# Reading an antibody interface with a Cohaesibacter protein

The target was a predicted metal-binding protein from Cohaesibacter, possibly a single domain of it.

Target sequence: MKNKAILQICSTCNSAAVKQNPERLATECPEGEKLLGAVQSAVKADADLDGQLVIQAARCMSSCKRSCVVALLAKDKYQFVVGELDSSADRVDDLVAFAKSYVEAEDGLPQWRERPQHIRKNTIARLHPFPSEFSNDS

Starting antibody Fv: VH: QVQLQESGAGLVKPSETLSLTCGVAGGSMRLYSWSWIRQPPGKGLEWIGEIQTGKKNYYNPSLKSRVTISVDTSKSQFSLKLSSVTAADTAVYYCARSGDPFSDSIFGQYWGQGTLVTVSS VL: DIQMTQSPSILSASVGDRVTITCRASQSVSDDLAWYQQKPGKAPTLVIYDATTLQSGVPSRFSGTESGTEFTLTISSLQPDDFATYYCQQIHGFTDTFGQGTKLEIK

Predicted structure:
Amino acid sequence: MKNKAILQICSTCNSAAVKQNPERLATECPEGEKLLGAVQSAVKADADLDGQLVIQAARCMSSCKRSCVVALLAKDKYQFVVGELDSSADRVDDLVAFAKSYVEAEDGLPQWRERPQHIRKNTIARLHPFPSEFSNDS
Amino acid sequence: QVQLQESGAGLVKPSETLSLTCGVAGGSMRLYSWSWIRQPPGKGLEWIGEIQTGKKNYYNPSLKSRVTISVDTSKSQFSLKLSSVTAADTAVYYCARSGDPFSDSIFGQYWGQGTLVTVSS
Amino acid sequence: DIQMTQSPSILSASVGDRVTITCRASQSVSDDLAWYQQKPGKAPTLVIYDATTLQSGVPSRFSGTESGTEFTLTISSLQPDDFATYYCQQIHGFTDTFGQGTKLEIK
């Protein structure tokens, strides 16, 4: 049970489309909450991720302009913050595929060609492992 | 400010192995991908393949059976071997940084100056 | 494998002309497309990346467009320094491919 990866999903995020539509913003559950539920269902159904990935609801991660936002974390691996997500099937598929690659990569750094394009283009940050071995990546 | 420089033999006999090295100065190799590209005289560019340290290599399918790319980060170098060469392999060979398009890197920003390799008896 | 079809192969033009070079991908490559300029005896130099973004130091007369699987490089007013060969490159798939090239010649 050690070395599980954690996928934090901002459950309070709204997509740009919802934020621009006052009726939807006022009446719909947050897009992040929809994304959380969809990802939880997809991970439960995926035999490769079952027992390997913990899904956490999280409050605002201070990246609201890039919503919806998730963070992918594991001990001794690189960490990723990814934005521009929503609850659509494509974005859920992208997250699941990326999470699988992340878990499989010993250092948590999937090869760039194997990252779903939406994830690759919308990665906000890639953080060094904690506790950090000193790395001078320039 | 990354600088790339190809080196190796400029003449290779048919059926032998073409071997080139690219020296990398002015930056770390670890997180980037590194590629080889060639250009037959008077013809277009052809991508050969790429390597990232500790990761899978990708190769042009038409060359895959004959090509090996390797990296030595301690020497800041990566290399190309192309086996069983023919006259069709005569080209200018370039090394380049493929980059990590995730971050601030720009794919295709840095190229070596190129080196001509002639395959001739 | 993603094929890039570049046209025209040769383009004759005069200084001051507006010229357009086209690449078409055999499938979607999103914006994973670069344009290069190459002068005789020199390595290619990056002009456009991410389909439409101008590389630092490249004159503003160069621009790129994307529409579906069709990409263009436009030079709005040709200068003497712009006569060169131009290539597109896709970096979307597991392999890269270049267009065949367009030689831009003085008329």
């Amino acid at each position: 049970m050690k070395n599980k990866a954690i996928l934090q999903i901002c459950s309070t995020c709204n997509s740009a489309a919802v934020k621009q539509n006052p009726e939807r913003l006022a009446t719909e559950c947050p897009e992040g909450e929809k994304l959380l539920g969809a990802v939880q269902s997809a991970v439960k159904a995926d035999a490769d991720l079952d027992g390997q990935l913990v899904i956490q609801a999280a409050r605002c991660m201070s990246s609201c302009k890039r919503s919806c936002v998730v963070a992918l974390l594991a001990k001794d691996k690189y960490q990723f913050v990814v934005g521009e997500l929503d609850s659509s099937a494509d974005r859920v598929d992208d997250l699941v595929a990326f999470a699988k690659s992340y878990v499989e990569a010993e250092d948590g750094l999937p090869q760039w060609r194997e990252r779903p394009q939406h994830i690759r283009k919308n990665t906000i940050a890639r953080l060094h492992p904690f506790p950090s071995e000193f790395s001078n990546d320039s | 400010q990354v600088q790339l420089q190809e080196s190796g033999a400029g003449l290779v006999k048919p059926s032998e192995t073409l071997s080139l090295t690219c020296g990398v100065a002015g930056g770390s190799m670890r997180l980037y991908s590194w590629s080889w590209i060639r250009q037959p005289p008077g013809k277009g560019l052809e991508w050969i393949g790429e390597i990232q340290t500790g990761k899978k290599n990708y190769y042009n399918p038409s060359l895959k059976s004959r090509v090996t790319i390797s990296v030595d980060t301690s020497k800041s170098q990566f290399s190309l071997k192309l086996s069983s060469v023919t006259a069709a392999d005569t080209a200018v060979y370039y090394c380049a940084r493929s980059g990590d398009p995730f971050s601030d890197s720009i794919f295709g920003q840095y190229w070596g100056q190129g080196t001509l390799v002639t395959v001739s008896s | 494998d993603i094929q890039m079809t570049q046209s025209p192969s040769i383009l004759s033009a005069s200084v001051g002309d507006r010229v357009t070079i086209t690449c078409r991908a055999s499938q979607s490559v999103s914006d994973d497309l670069a344009w290069y300029q190459q002068k005789p005896g020199k390595a290619p130099t990056l002009v456009i990346y991410d389909a439409t973004t101008l590389q630092s130091g490249v004159p503003s007369r160069f621009s790129g467009t994307e529409s579906g699987t069709e990409f263009t490089l436009t030079i709005s007013s040709l200068q003497p320094d712009d006569f060169a060969t131009y290539y597109c490159q896709q970096i979307h798939g597991f392999t890269d491919t270049f267009g065949q090239g367009t030689k831009l010649e003085i008329k």

The site combined helical residues (Trp112, Arg113, Glu114, Gln117, Arg120, Lys121), the strand residue Arg126, and loop residues (Tyr78, Asp107, Leu109, Gln111, Arg115, His128). Antibody residues are marked VH or VL, unmarked ones belong to the target, and numbering is sequential along each chain.

Every structure and every shift in binding described here came from computation, not experiment. Each variant was built on, and compared with, the best design so far, called the baseline.

## 1. VH S103G

This swap left computed binding about the same. In CDR-H3, VH Ser103 had only grazed Arg126, and glycine made no steady contact, so there was probably little to lose. The baseline stood.

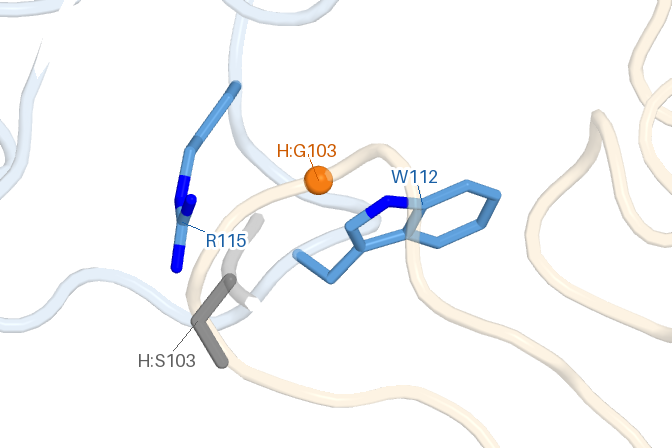
VH S103G near Trp112 and Arg115, with the old side chain gray, the new one orange and target residues blue. Each close-up shows one of several predicted models, with close polar atoms joined by dashes; the text follows the consensus of the predictions, so the two can differ.

## 2. VH F102W

The variant ranked level with the baseline and was set aside. VH Phe102 in CDR-H3 had rested against Thr123, Ala125 and Arg126, whereas tryptophan lay against Leu109 and Arg126. Although VL Phe94 lost its packing with Glu114, one aromatic side chain apparently could stand in for another.

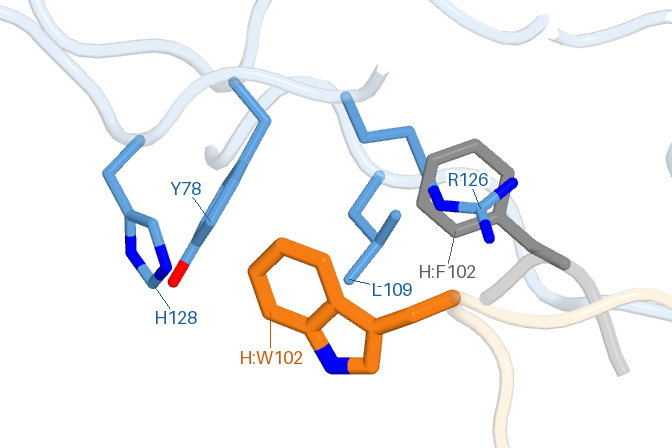
VH F102W with Tyr78, Leu109, Arg126 and His128.

## 3. VH R30H, K55N and K56L

Computed binding went down sharply, and the swaps were dropped. VH Arg30 in CDR-H1 had formed a salt bridge with Asp137. In CDR-H2, VH Lys55 had paired with Asp107, hydrogen-bonded to the Leu109 backbone and leaned on Gln111, which also bonded to the VH Lys56 backbone. The variant could not be placed reliably, so its contacts were unknown, but removing positive partners for two aspartates plausibly hurt.

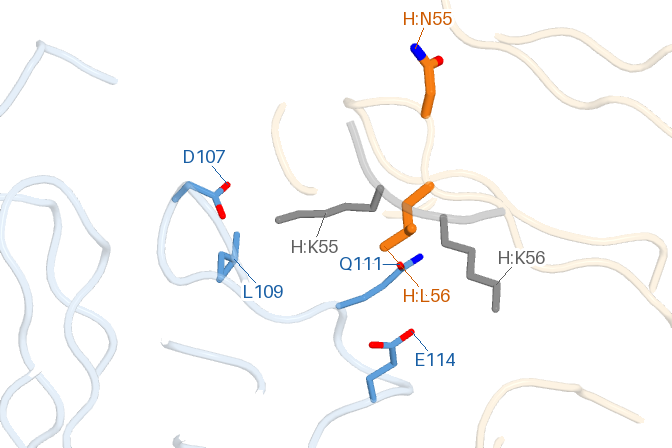
VH K55N and K56L, overlaid on the baseline pose beside Asp107, Leu109, Gln111 and Glu114.

## 4. VH S103G, I106P and Q109P

The predicted effect was positive, and these CDR-H3 swaps entered the baseline. VH Pro106 packed against Trp112, where isoleucine had made no steady contact. VH Gly103 brushed Trp112 and Arg115, while VH position 109 stayed uninvolved. VH Asp104 gained a salt bridge to Arg126, though VH Phe107 left Trp112 and VL Phe94 left Glu114.

Proline restricts a backbone and stacks well on aromatic rings, so the loop may have settled into a better shape. The glycine swap alone had been neutral, but neither proline was tested separately.

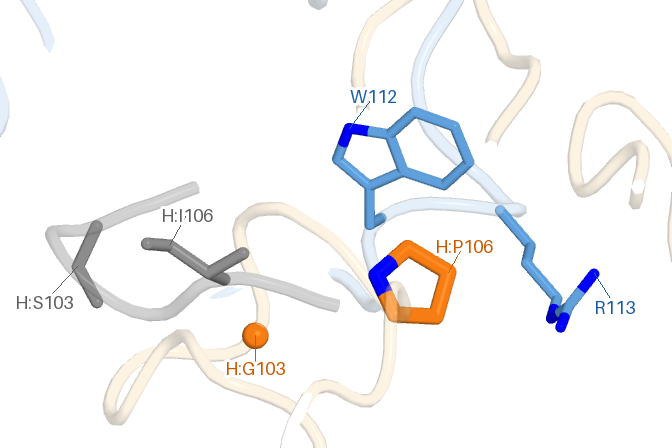
VH S103G and I106P with Trp112 and Arg113.

## 5. VL D96N

The predicted effect was neutral, so aspartate stayed. VL Asp96 in CDR-L3 had formed a salt bridge with Arg113, which asparagine only skimmed. New hydrogen bonds from the VL Ile91 and VL Thr95 backbones to Arg113 may have compensated, even as VL Ser30 lost its packing with Gln117.

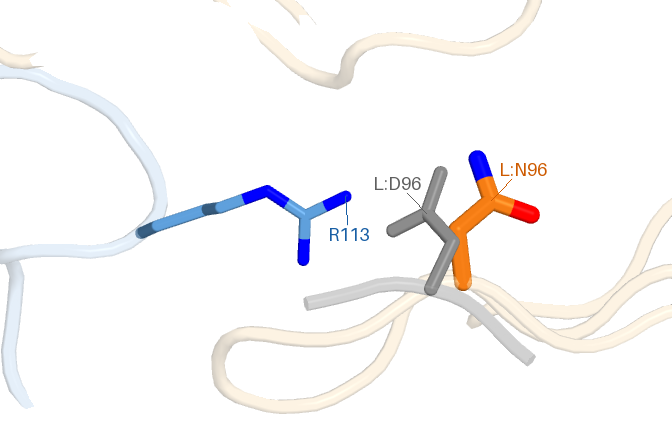
VL D96N beside Arg113.

## 6. VL V29I

Computed binding hardly moved, and the baseline was retained. Neither side chain at this CDR-L1 position steadily contacted the target, which probably made the extra carbon unimportant.

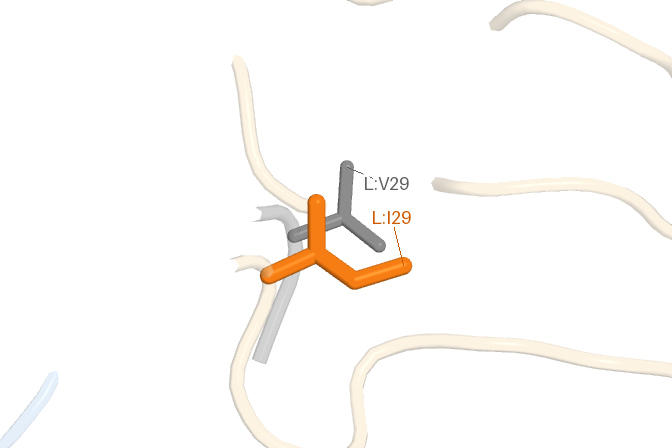
VL V29I, with no target residue near enough to draw.

## 7. VH R30K, S33A and S105F, with VL T95S

This variant ranked better and became the baseline. VH Arg30 had by now lost steady contact, and lysine only just reached Asp137. VH position 33 remained out of contact, while VH position 105 still grazed Trp112 and VL position 95 still grazed Arg113. VH Tyr58 gained packing against Glu114, but the contacts did not clearly explain the gain or single out a swap.

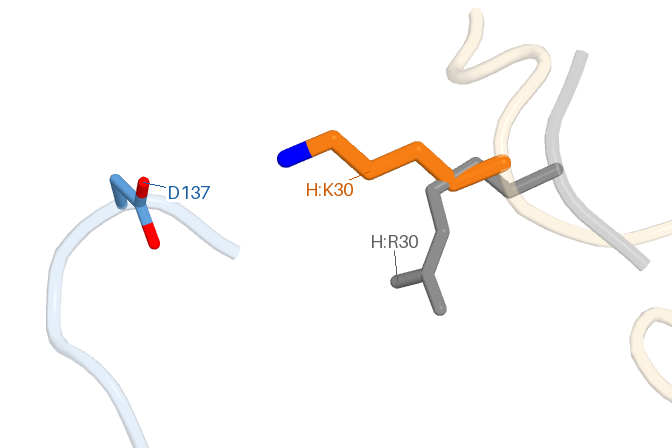
VH R30K beside Asp137.

## 8. VH K56V, F102Y and G103E

The predicted effect was strongly negative, leaving the baseline in place. VH Val56 kept the backbone hydrogen bond to Gln111 but lost lysine's salt bridge to Glu114, and VH Tyr58 also let go of Glu114. VH Phe102 had nestled among Tyr78, Leu109, Arg126 and His128, whereas tyrosine merely brushed Arg126. VH Glu103 lost glycine's light touch on Trp112.

A new salt bridge from VL Asp50 to Lys121 did not make up the difference. The added hydroxyl or the neighboring glutamate may have unseated the aromatic ring.

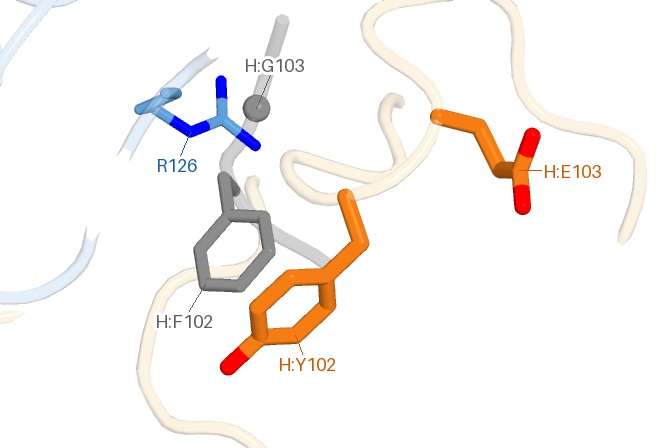
VH F102Y and G103E with Arg126.

## 9. VH K56Y and G103W, with VL H92L

The combination ranked far worse and was discarded. VH Tyr56 lay against Gln111 without lysine's polar contacts, and VH Trp103 only skimmed Gln111 and Trp112. VL His92 in CDR-L3 had packed against Gln117 and made a backbone hydrogen bond to Arg120, but leucine scarcely reached Gln117.

VL Asp32 gained a hydrogen bond to Gln117, while VH Lys55 lost its hold on Asp107, Leu109 and Gln111. Hydrophobic bulk seemed a poor substitute for this polar network.

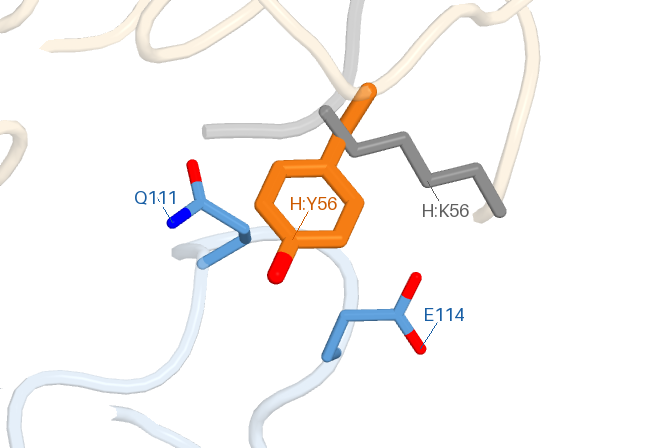
VH K56Y with Gln111 and Glu114.

## 10. VH E50W

Computed binding went down, so glutamate was kept. VH Glu50 in CDR-H2 had formed a salt bridge with Arg113. Tryptophan packed against that arginine but could not balance its charge. Its bulk may also have disturbed its neighbors, since VH Lys56 lost its bridge to Glu114 and VH Tyr58 its packing with Arg113 and Glu114.

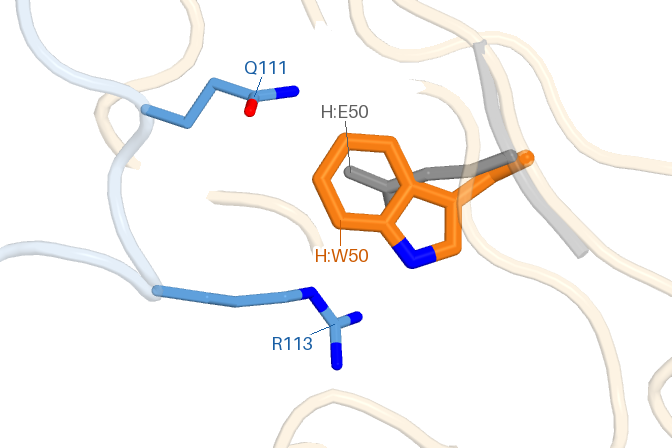
VH E50W with Gln111 and Arg113.

## 11. VH L31G

Computed binding went up, and the swap was carried forward. Neither residue at this CDR-H1 position made steady target contact. Elsewhere, VH Phe102 gained a backbone hydrogen bond to Arg115 and VH Asp104 packed against Arg126, while VH Tyr58 lost packing with Gln111 and Glu114. The benefit was presumably indirect, perhaps because glycine gave nearby loops room to adjust.

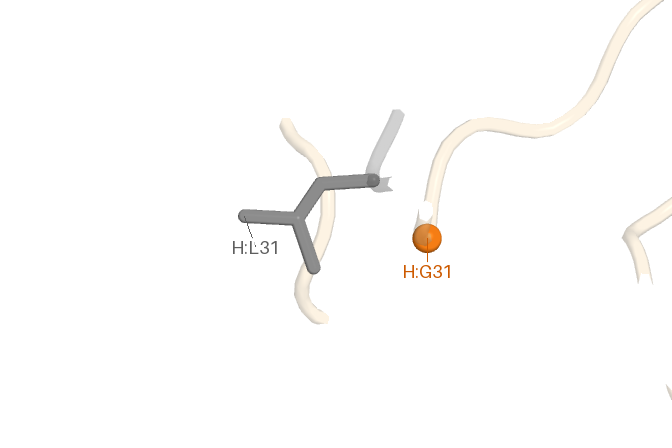
VH L31G, with no target residue within drawing range.

## 12. VH T53V and G108D, with VL I91V

These swaps had a positive predicted effect and joined the baseline. Neither VH position 53 in CDR-H2 nor VH position 108 in CDR-H3 steadily touched the target, before or after. VL Val91 preserved isoleucine's backbone hydrogen bond to Trp112, and VH Asp104 lost its packing with Arg126. The contacts left this improvement unexplained.

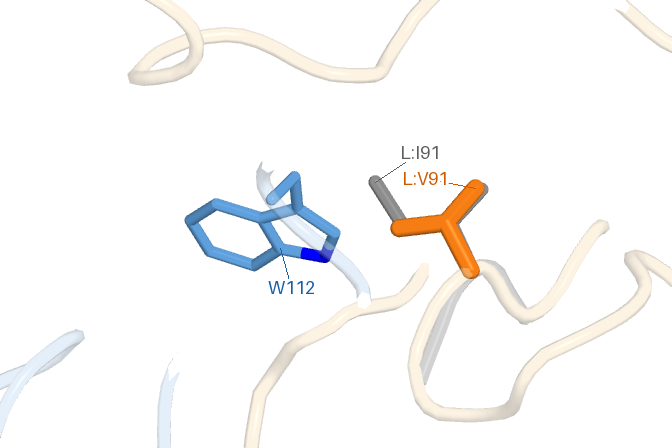
VL I91V beside Trp112.

## 13. VH F102M, G103W and P106V

The variant ranked much worse and was not kept. VH Met102 only grazed Arg126, giving up phenylalanine's broad packing and backbone bond. VH Trp103 leaned on His128 instead of brushing Trp112 and Arg115, and VH Val106 lost proline's contact with Trp112.

VH Asp104 also lost its bridges to Arg115 and Arg126, and VL Asp32 came off Trp112, although VH Tyr58 regained Gln111 and Glu114. Together, the swaps probably distorted the fit of CDR-H3.

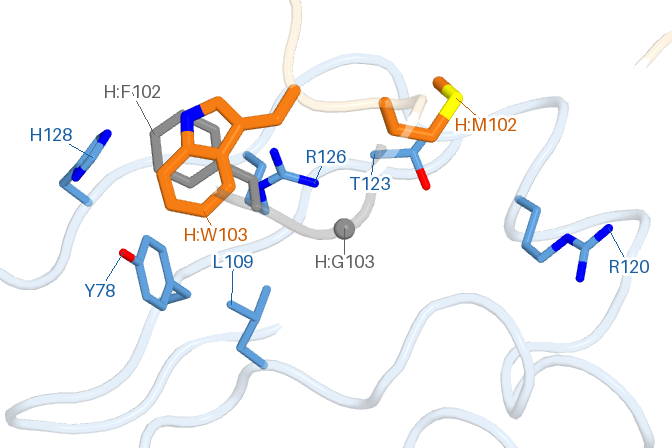
VH F102M and G103W with Tyr78, Leu109, Arg120, Thr123, Arg126 and His128.

## 14. VH K55T and D104M, with VL G93E

Computed binding went down steeply, and the baseline held. VH Thr55 packed against and hydrogen-bonded to Gln111 but lacked lysine's links to Asp107 and Leu109. VH Met104 lost aspartate's bridges to Arg115 and Arg126, and VL Glu93 lost glycine's backbone bond to Arg113.

The pose shifted, adding CDR-H2 contacts with Glu106, Leu109 and Gln111 while shedding packing against Arg113 and Tyr78. Lost charge pairing was a likely cause, though no swap was isolated.

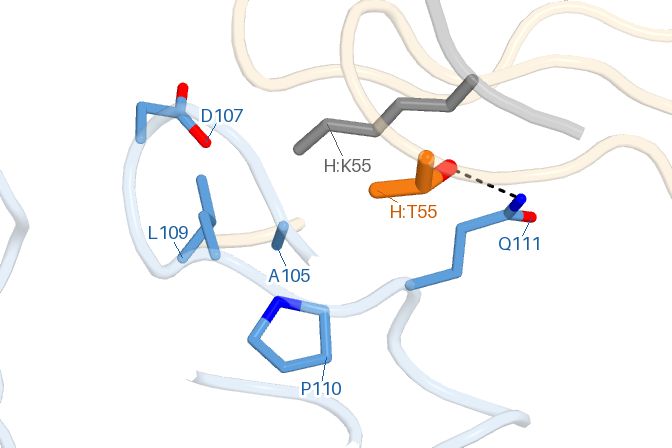
VH K55T with Ala105, Asp107, Leu109, Pro110 and Gln111.

## What the predictions favored

Variant 12 was the overall best. It ranked far better than the start, with a moderately confident predicted interface. It carried VH R30K, L31G, S33A, T53V, S103G, S105F, I106P, G108D and Q109P, plus VL I91V and T95S.

Final sequence: VH: QVQLQESGAGLVKPSETLSLTCGVAGGSMKGYAWSWIRQPPGKGLEWIGEIQVGKKNYYNPSLKSRVTISVDTSKSQFSLKLSSVTAADTAVYYCARSGDPFGDFPFDPYWGQGTLVTVSS VL: DIQMTQSPSILSASVGDRVTITCRASQSVSDDLAWYQQKPGKAPTLVIYDATTLQSGVPSRFSGTESGTEFTLTISSLQPDDFATYYCQQVHGFSDTFGQGTKLEIK

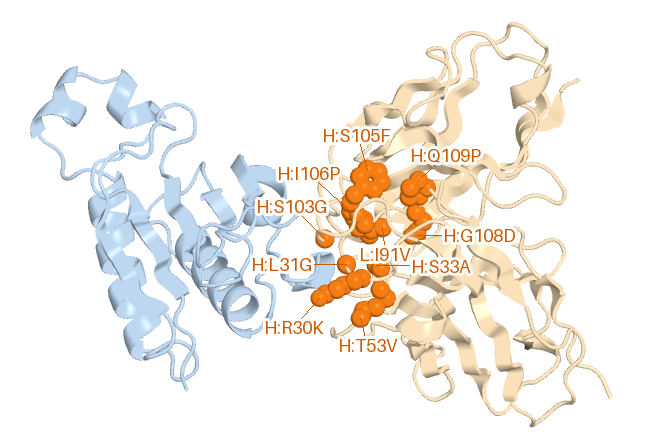
The final complex, with the target pale blue, the binder pale orange and side chains that differ from the start as orange spheres.

The predictions favored acidic side chains facing this largely basic site: VH Glu50 at Arg113, VH Asp104 at Arg115 and Arg126, VL Asp31 at Lys121, and VL Asp32 at Arg120 and Lys121. The charge on VL Asp96 appeared dispensable. Positive VH Lys55 complemented Asp107.

For packing, they favored phenylalanine at VH position 102, where tryptophan was tolerated in the starting design, and a CDR-H3 that set VH Pro106 against Trp112. Aromatic VH Trp47, VH Tyr58 and VL Phe94 surrounded Arg113, while VL Ser30 and VL His92 met Gln117. Glycine at VH position 31 helped without steady contact.

They disfavored tryptophan at VH position 50, along with combinations that removed the charges at VH positions 55, 56 or 104, or put a large side chain at VH position 103. Apart from VH E50W, those warnings came from grouped swaps, so each swap's share remained uncertain.